Nanobody design against a PqqD family protein from Eisenbacteria bacterium

Target sequence: MLSYDWRHPERVVPWKPRHRFRVTEAGRSAFDDYSRVLKLAQDASNPREALDGAKTAWAEPFKLRTSDGIVLEDLVSGRTCLADIAETLAACDLTLREARGAIDRLLAASLIESVDPLPGS

Starting nanobody (VHH): EVQLVESGGGLVQPGGSLRLSCAASGGTSSNSAMGWFRQAPGKEREFVAAIGSLTGMKAYADSVKGRFTISADNSKNTAYLQMNSLKPEDTAVYYCAKVDSNTNIDWGQGTLVTVSS

Backbone model:
């Protein structure tokens, strides 16, 4: 049971499934570097470790989790909202709560931006 | 056509340092990644390090993290690998690699690094 806390208004309202986001120029650049570094890492003799290391190196400067790349990739592909990525979430064993956290982190890193008016505006 | 010219390999004692360079011609200097792989005799080629051109994102294999540093000069379309605290197990042929967009990986011809007493 959560009540509104006027001192921290930003932490109560989850993103609605149809709220739209888009990838910023910074987000495109971050994803493009990520994709190319992963392509290089895939040619390794132990690709799992090389890929895990690359995903960590990508995520750390932005204060992301490595799974946040899954959400960003779907947004780069042209999807705009959590409802559009539901099949990807299920296939990758991500909950809606985890995907909302990814959206918050991607917004905080300025890799994506809201297209629709923010909640309460 | 992308061509990669590697330099800086050689013989060095354990604990020593070397700096490898890879100058690329052709392809794009922006929106690309460059990296280093190595292959020791009788072993498969393994990933060492990579750098992305747009953000400067860097990735390292665990075996070299903290000892090797990758960097790039995008104006020269060149990547560098500074190798410090070298160990005998770092002995290998080091290959430069480059990826533009979603094209195949382009490879250099390799430069030998030998770490031996």
């Amino acid at each position: 049971m959560l009540s509104y806390d006027w001192r921290h208004p930003e932490r109560v309202v989850p993103w609605k499934p149809r709220h739209r986001f888009r990838v910023t120029e910074a987000g495109r650049s971050a994803f493009d570097d990520y994709s190319r570094v992963l392509k290089l890492a895939q040619d390794a003799s132990n690709p799992r470790e090389a890929l895990d290391g690359a995903k960590t190196a990508w995520a750390e400067p932005f204060k992301l989790r490595t799974s946040d790349g899954i959400v960003l990739e779907d947004l780069v592909s042209g999807r705009t909202c959590l409802a559009d990525i539901a099949e990807t979430l299920a296939a990758c064993d991500l909950t809606l709560r985890e995907a909302r956290g990814a959206i918050d982190r991607l917004l905080a890193a300025s890799l994506i931006e809201s297209v629709d008016p923010l909640p309460g505006s | 056509e992308v061509q990669l010219v590697e330099s800086g390999g050689g013989l060095v004692q354990p604990g020593g340092s070397l700096r490898l360079s890879c100058a690329a011609s052709g392809g794009t200097s922006s929106n690309s990644a460059m990296g280093w792989f190595r292959q020791a005799p009788g072993k498969e080629r393994e990933f060492v390090a990579a750098i992305g051109s747009l953000t400067g994102m860097k990735a390292y294999a665990d075996s070299v993290k903290g000892r090797f540093t990758i960097s790039a000069d995008n104006s020269k379309n060149t990547a560098y690998l500074q190798m410090n605290s070298l160990k005998p197990e770092d002995t290998a042929v080091y290959y430069c690699a480059k990826v533009d967009s979603n094209t195949n990986i382009d490879w250099g011809q390799g430069t030998l690094v030998t770490v031996s007493s």

The site was a mostly helical stretch of the target from Arg28 to Trp58, with a loop at Ala44 and Ser45. At the start, the binder's CDR2 gathered around target Asp33, CDR1 met target Arg36, and CDR3 lay against target Arg36, Lys39 and Leu40. The binder's framework covered the region from target Leu40 to Ala50. Residues are numbered sequentially along each chain, without an antibody numbering scheme.

Every structure and outcome here came from computation, with no assay behind it. Each variant was made from, and compared with, the best design up to that point, called the current lead.

S32E+G35M underperformed the starting design in silico by a wide margin. In the binder's CDR1, Ser32 had only grazed target Asp33 and Arg36, and Gly35 had grazed target Leu40. The variant could not be placed on the target with confidence. A new acid near the aspartate or a long side chain in place of glycine might have been responsible.

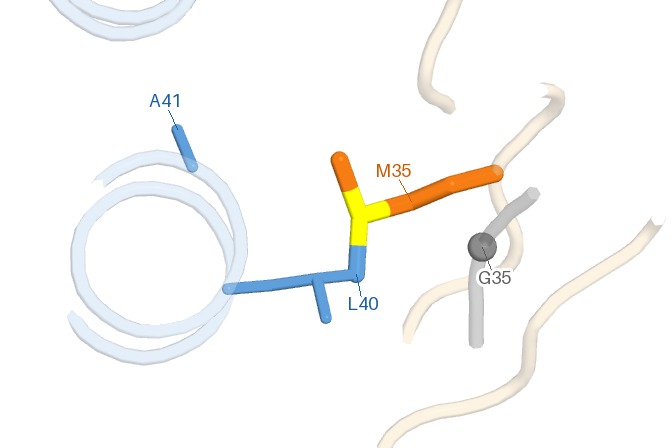
G35M beside target Leu40 and Ala41, with the old side chain in gray, the new one in orange and target residues in blue. Only one of the repeated predictions is pictured each time, with dashes for its possible hydrogen bonds; the text counts only contacts that most of the models share.

N31I+S101A was expected to hurt. Binder Asn31 had rested against target Arg36 and hydrogen-bonded to it through its backbone, whereas Ile31 hardly reached it. Position 101 in CDR3 stayed marginal. The lost CDR1 contact was the likelier cause, though the swaps were not tested separately.

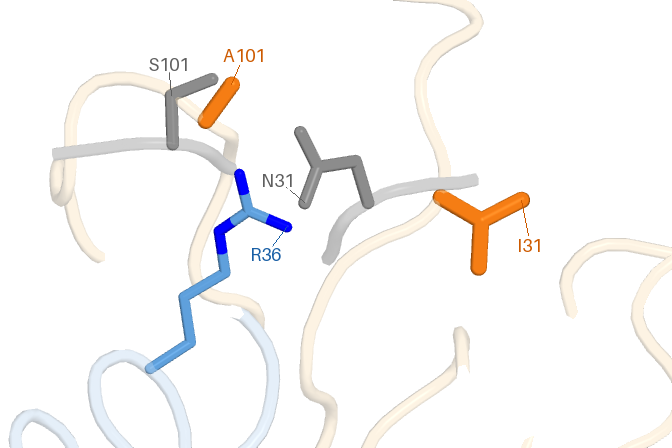
N31I+S101A near target Arg36, with the old binder laid onto the new pose.

M57W+V99T was expected to hurt badly, and yielded no reliable pose. Binder Met57 in CDR2 had nestled among target Asp33, Tyr34, Val37 and Trp58, while Val99 in CDR3 had lain against target Arg36, Lys39 and Leu40. A rigid indole may not have fitted where flexible methionine did, but both positions had changed at once.

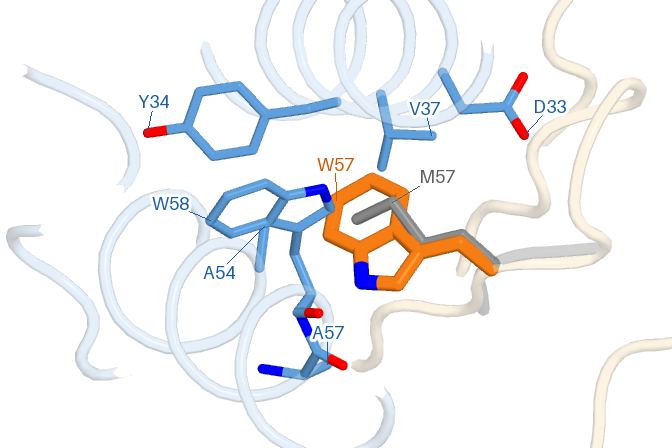
M57W with target Asp33, Tyr34, Val37 and Trp58.

A59W underperformed in silico. In CDR2, Ala59 had touched only target Ala54, and tryptophan reached target Val37 and Ala57 as well. Binder Trp107 also gained target Asp43. However, binder Met57 lost target Asp33 and Tyr34, and binder Phe47 lost target Ala41, suggesting that the ring won its contacts by displacing its neighbors.

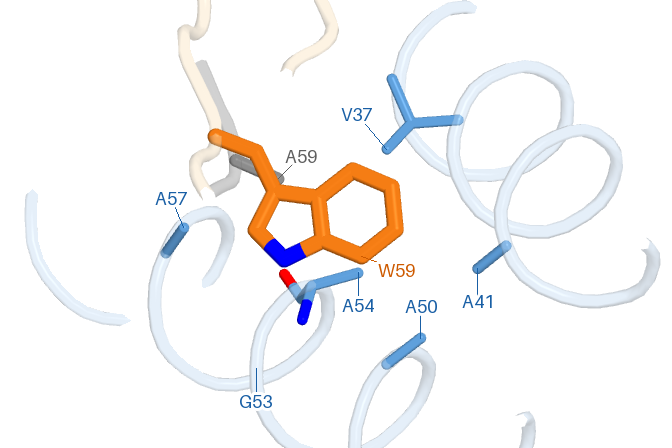
A59W with target Val37, Ala54 and Ala57.

With M57R+N104D, the design underperformed heavily in silico. Binder Asn104 in CDR3 had been only a fringe contact of target Lys39, and the variant had no dependable pose to inspect. Putting a charge into the largely nonpolar patch that Met57 had filled was a plausible, unconfirmed cause.

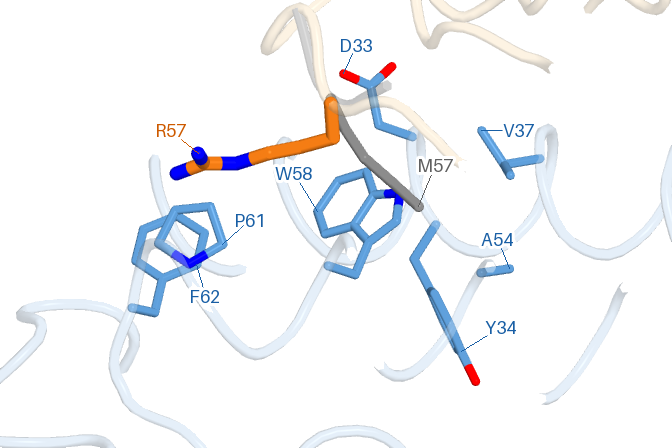
M57R with target Asp33, Tyr34, Val37 and Trp58.

L54E+T103F outperformed the starting design in silico and became the current lead. Binder Thr103 had scarcely met target Lys39, but phenylalanine lay across target Ser35, Arg36 and Lys39. The long stems of arginine and lysine offer a good surface for an aromatic ring. Binder Glu54 kept leucine's contacts with target Ser29 and Asp33, although it brought a like charge near target Asp32. New backbone hydrogen bonds ran from binder Gly56 to target Asp33 and from binder Asp100 to target Arg36, while binder Thr55 lost its packing on that aspartate. The ring looked the more useful change, but neither swap was isolated.

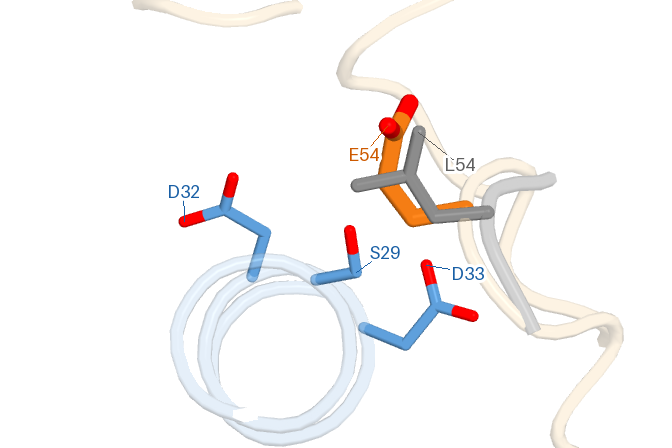
L54E with target Ser29, Asp32 and Asp33.

G52P was expected to hurt severely. Binder Gly52 had only brushed target Asp33 and Val37, and proline pressed against both. Yet binder Ser53 and Gly56 lost their backbone hydrogen bonds to target Asp33, and binder Glu54 came away from target Ser29. Proline probably distorted the CDR2 turn that held the aspartate.

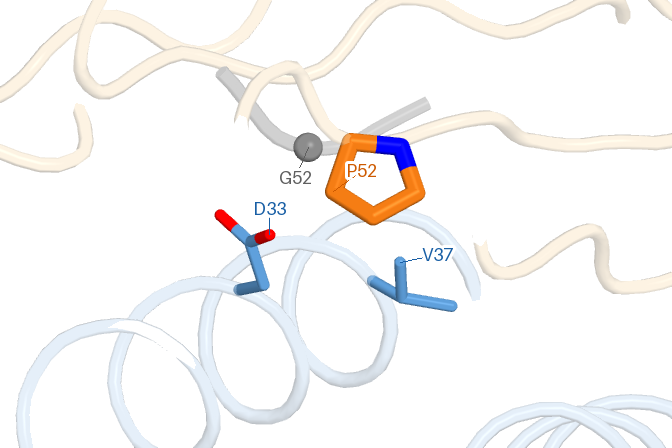
G52P with target Asp33 and Val37.

G56I also underperformed by a large margin in silico. Binder Ile56 kept the backbone hydrogen bond to target Asp33, so the contacts did not explain the drop. The turn may have needed a backbone shape that is easy for glycine and strained for a branched residue.

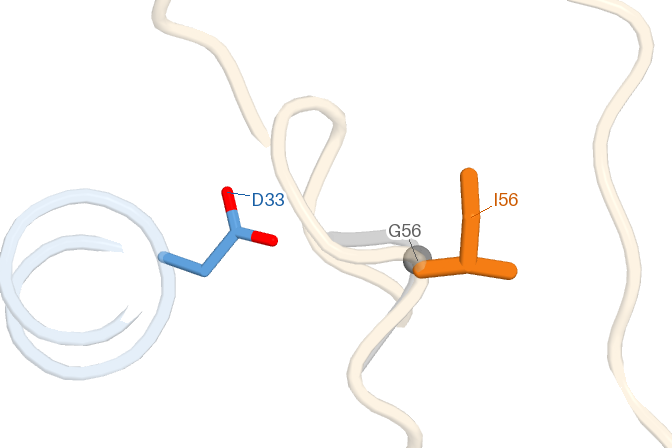
G56I with target Asp33.

I51W+S101K performed about the same as the current lead in silico and was not kept. Binder position 51 in CDR2 barely reached target Val37 with either side chain. Lys101 gave up the backbone hydrogen bond that binder Ser101 by then made to target Arg36. Elsewhere, binder Thr55 regained packing on target Asp33 and binder Phe47 lost target Ala41, so small changes may have offset one another.

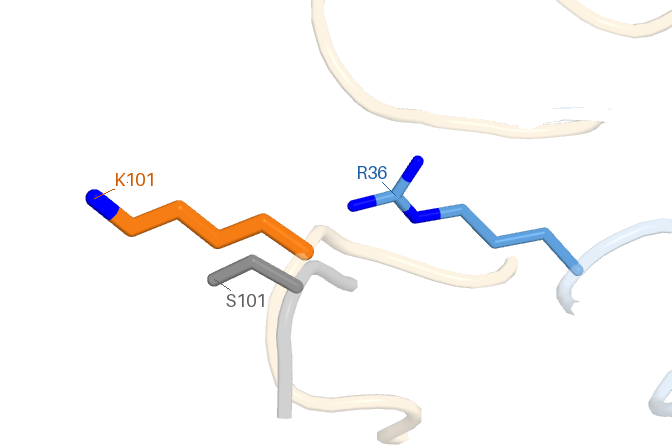
S101K with target Arg36.

N31R was expected to help, and was carried forward into the current lead. Binder Arg31 preserved the backbone hydrogen bond to target Arg36, and also reached target Asp32, packing against it and forming a salt bridge. That pairing apparently outweighed the like charge of target Arg36 nearby. Isoleucine at this position had offered neither the bond nor the charge.

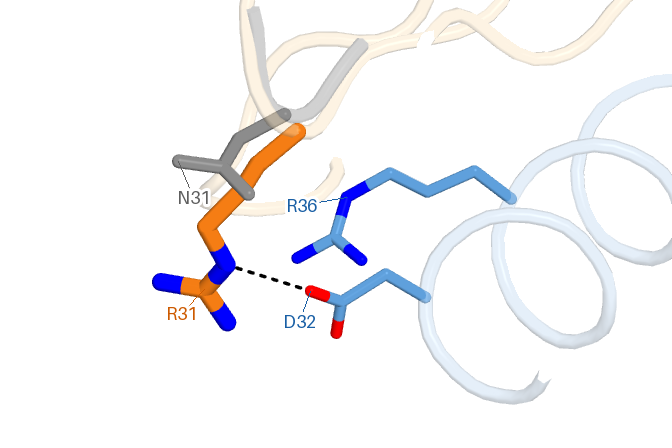
N31R with target Asp32 and Arg36.

G52E+S101D underperformed sharply in silico, with no trustworthy pose. The swaps put acids at binder position 52, next to target Asp33, and at position 101, whose backbone had bonded to target Arg36. Given the proline result, crowding at 52 seemed likely, perhaps compounded by repulsion.

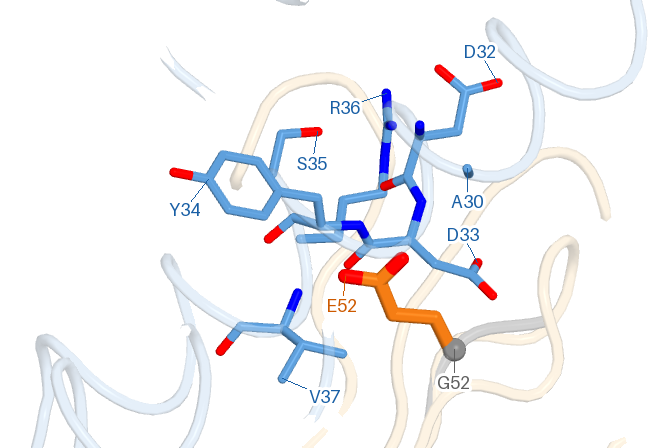
G52E with target Asp33, Arg36 and Val37, the variant laid onto the earlier design's pose.

G35M+A59M was expected to hurt greatly. Long side chains replaced binder Gly35, near target Leu40, and binder Ala59, against target Ala54, and the resulting complex was too uncertain to read. Both variants containing Met35 had lost their pose, which hinted at little room there, although that swap was never made alone.

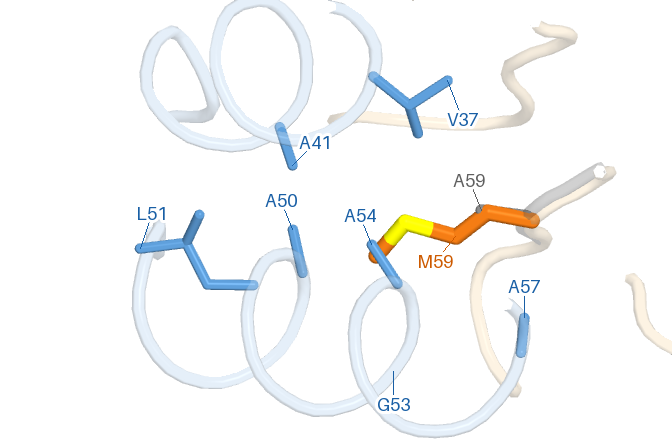
A59M with target Val37, Ala54 and Ala57, the variant laid onto the earlier design's pose.

V99Y+S101Q underperformed the current lead in silico. Binder Tyr99 touched the same target residues as valine, Arg36, Lys39 and Leu40, while Gln101 lost the backbone bond to target Arg36. Farther away, binder Arg45 lost its hydrogen bonds to target Ser45, and target Ala44 passed from binder Phe37 to Phe47. The framework appeared to have shifted on the target's loop.

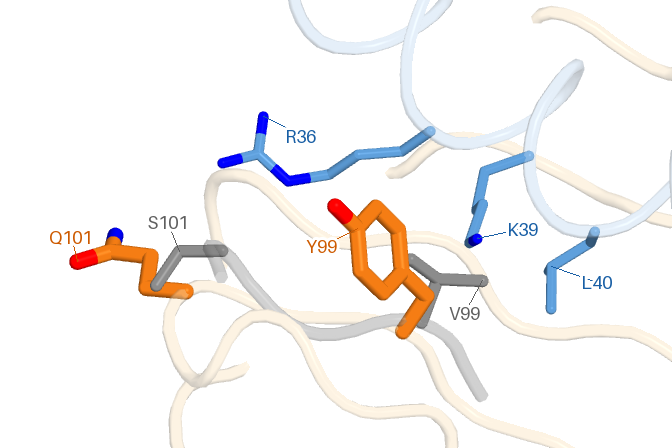
V99Y+S101Q with target Arg36, Lys39 and Leu40.

For G52D+I105T, the expected harm was large, and no confident pose emerged. Binder Ile105 in CDR3 had rested on target Lys39. Asp52 put another acid beside target Asp33, and every replacement of binder Gly52 had now accompanied a steep drop, consistent with a position that had no space for a side chain.

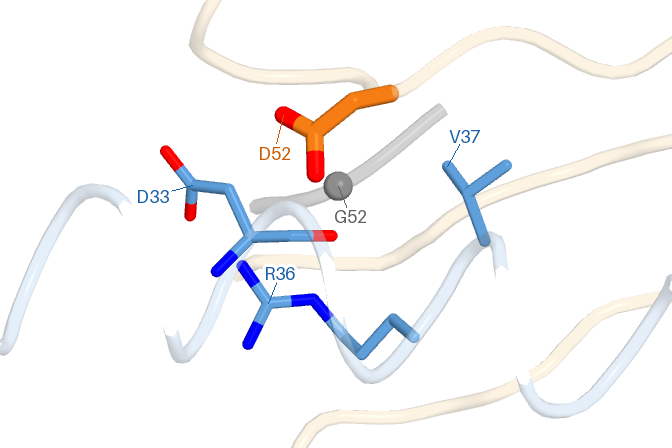
G52D with target Asp33, Arg36 and Val37.

V99T made no appreciable difference in silico, so valine stayed. Threonine, similar in size and branching, kept target Lys39 and Leu40 but lost target Arg36. Binder Ile105 gained target Asp43, and binder Ala50 lost target Val37. This tolerance pointed to Trp57 as the main problem in M57W+V99T, although that variant had a different parent.

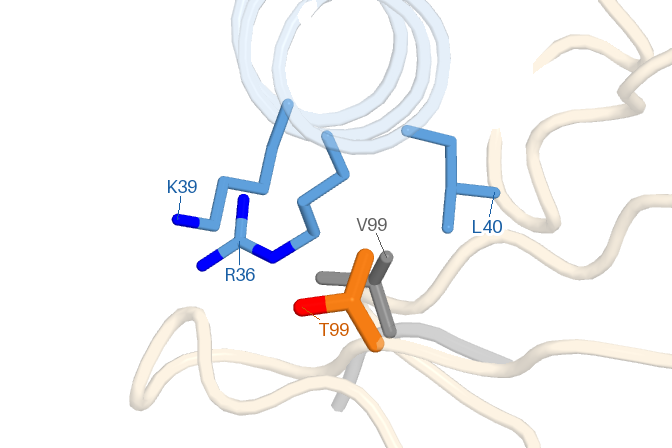
V99T with target Arg36, Lys39 and Leu40.

E54Y+M57V underperformed drastically in silico and left the binder without a credible placement. Binder Glu54 had contacted target Ser29 and Asp33, and binder Met57 had spanned target Asp33, Tyr34, Val37 and Trp58. Valine may have been too short to fill that patch, though tyrosine's part could not be separated.

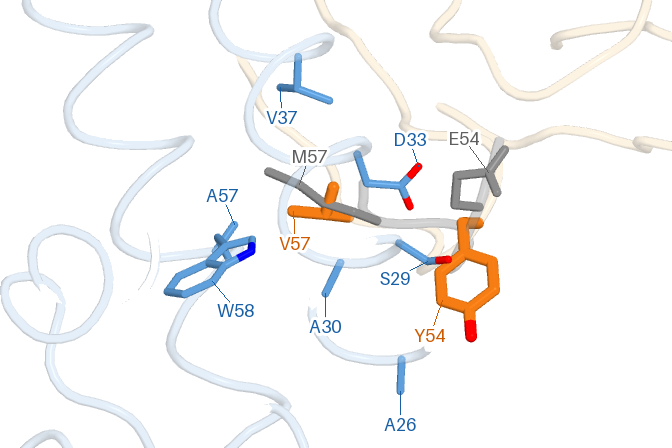
E54Y+M57V with target Ser29, Asp33, Val37 and Trp58.

V99Y on its own was expected to hurt. The ring again reached no target residue beyond those valine had touched. Binder Phe47 and Ala50 picked up target Leu40, but binder Phe37 again lost target Ala44, and binder Arg45 its bonds to target Ser45. Tyrosine alone was thus enough to disturb the framework contacts, probably because its bulk shifted the binder.

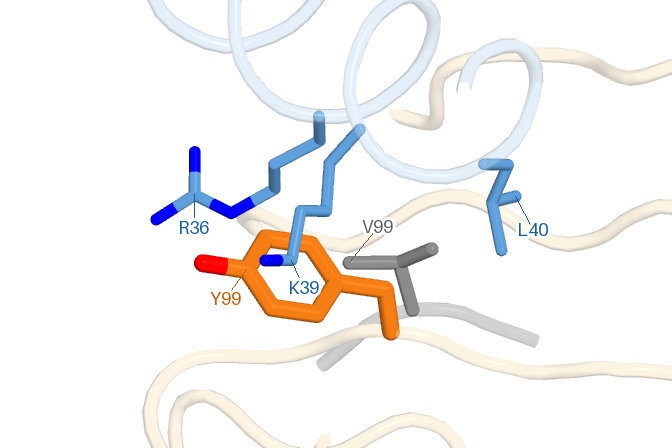
V99Y with target Arg36, Lys39 and Leu40.

A59T+I105T outperformed the current lead in silico and replaced it. Binder Thr59 kept the contact with target Ala54 and added a hydrogen bond to the backbone of target Gly53. A small hydroxyl side chain seemed to suit a spot where tryptophan had been disruptive. Binder Thr105 only skimmed target Lys39 and Asp43, and binder Ala50 lost target Val37. The new bond was the most visible gain, but the credit belonged to the pair.

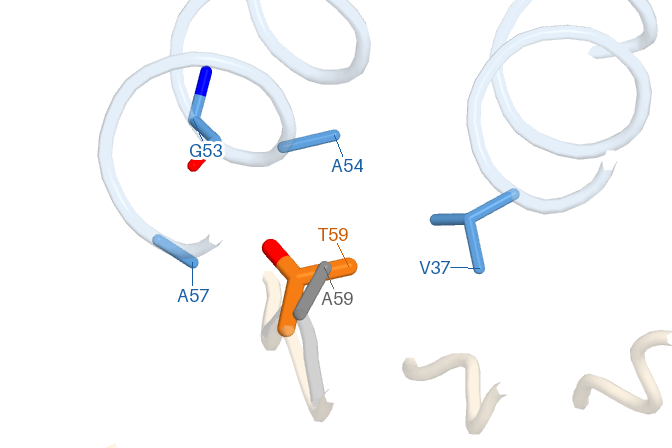
A59T with target Val37, Gly53, Ala54 and Ala57.

The best design overall carried N31R+L54E+A59T+T103F+I105T. It far outperformed the start in silico, and its interface was predicted with confidence.

Final nanobody: EVQLVESGGGLVQPGGSLRLSCAASGGTSSRSAMGWFRQAPGKEREFVAAIGSETGMKTYADSVKGRFTISADNSKNTAYLQMNSLKPEDTAVYYCAKVDSNFNTDWGQGTLVTVSS

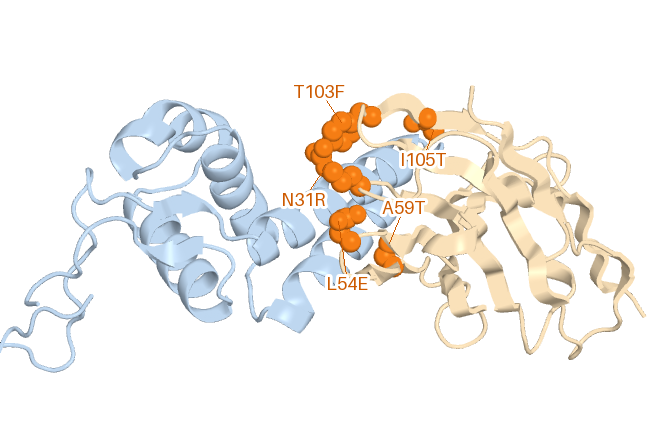
The final complex, with the target in pale blue, the binder in pale orange and side chains that differ from the start as orange spheres.

The predictions favored a binder that wrapped target Asp33 in backbone hydrogen bonds from CDR2 positions 53 to 56, with glycine at binder positions 52 and 56. They favored flexible, nonpolar methionine at binder position 57 against target Val37 and Trp58, and arginine at binder position 31 to pair with target Asp32. Target Arg36 took backbone bonds from CDR1 and CDR3, while target Lys39 and Leu40 suited a compact valine or threonine at binder position 99. An aromatic ring at binder position 103 and a small hydrogen-bonding side chain at 59 also looked favorable, though each arrived with a second swap.

The predictions argued against side chains at the two CDR2 glycines, bulky rings at binder positions 59 and 99 and, less certainly, replacing binder Gly35 or Met57. Extra contact area did not pay when it loosened the hold on target Asp33 or pulled binder Phe37 and Arg45 off the target's Ala44 and Ser45 loop.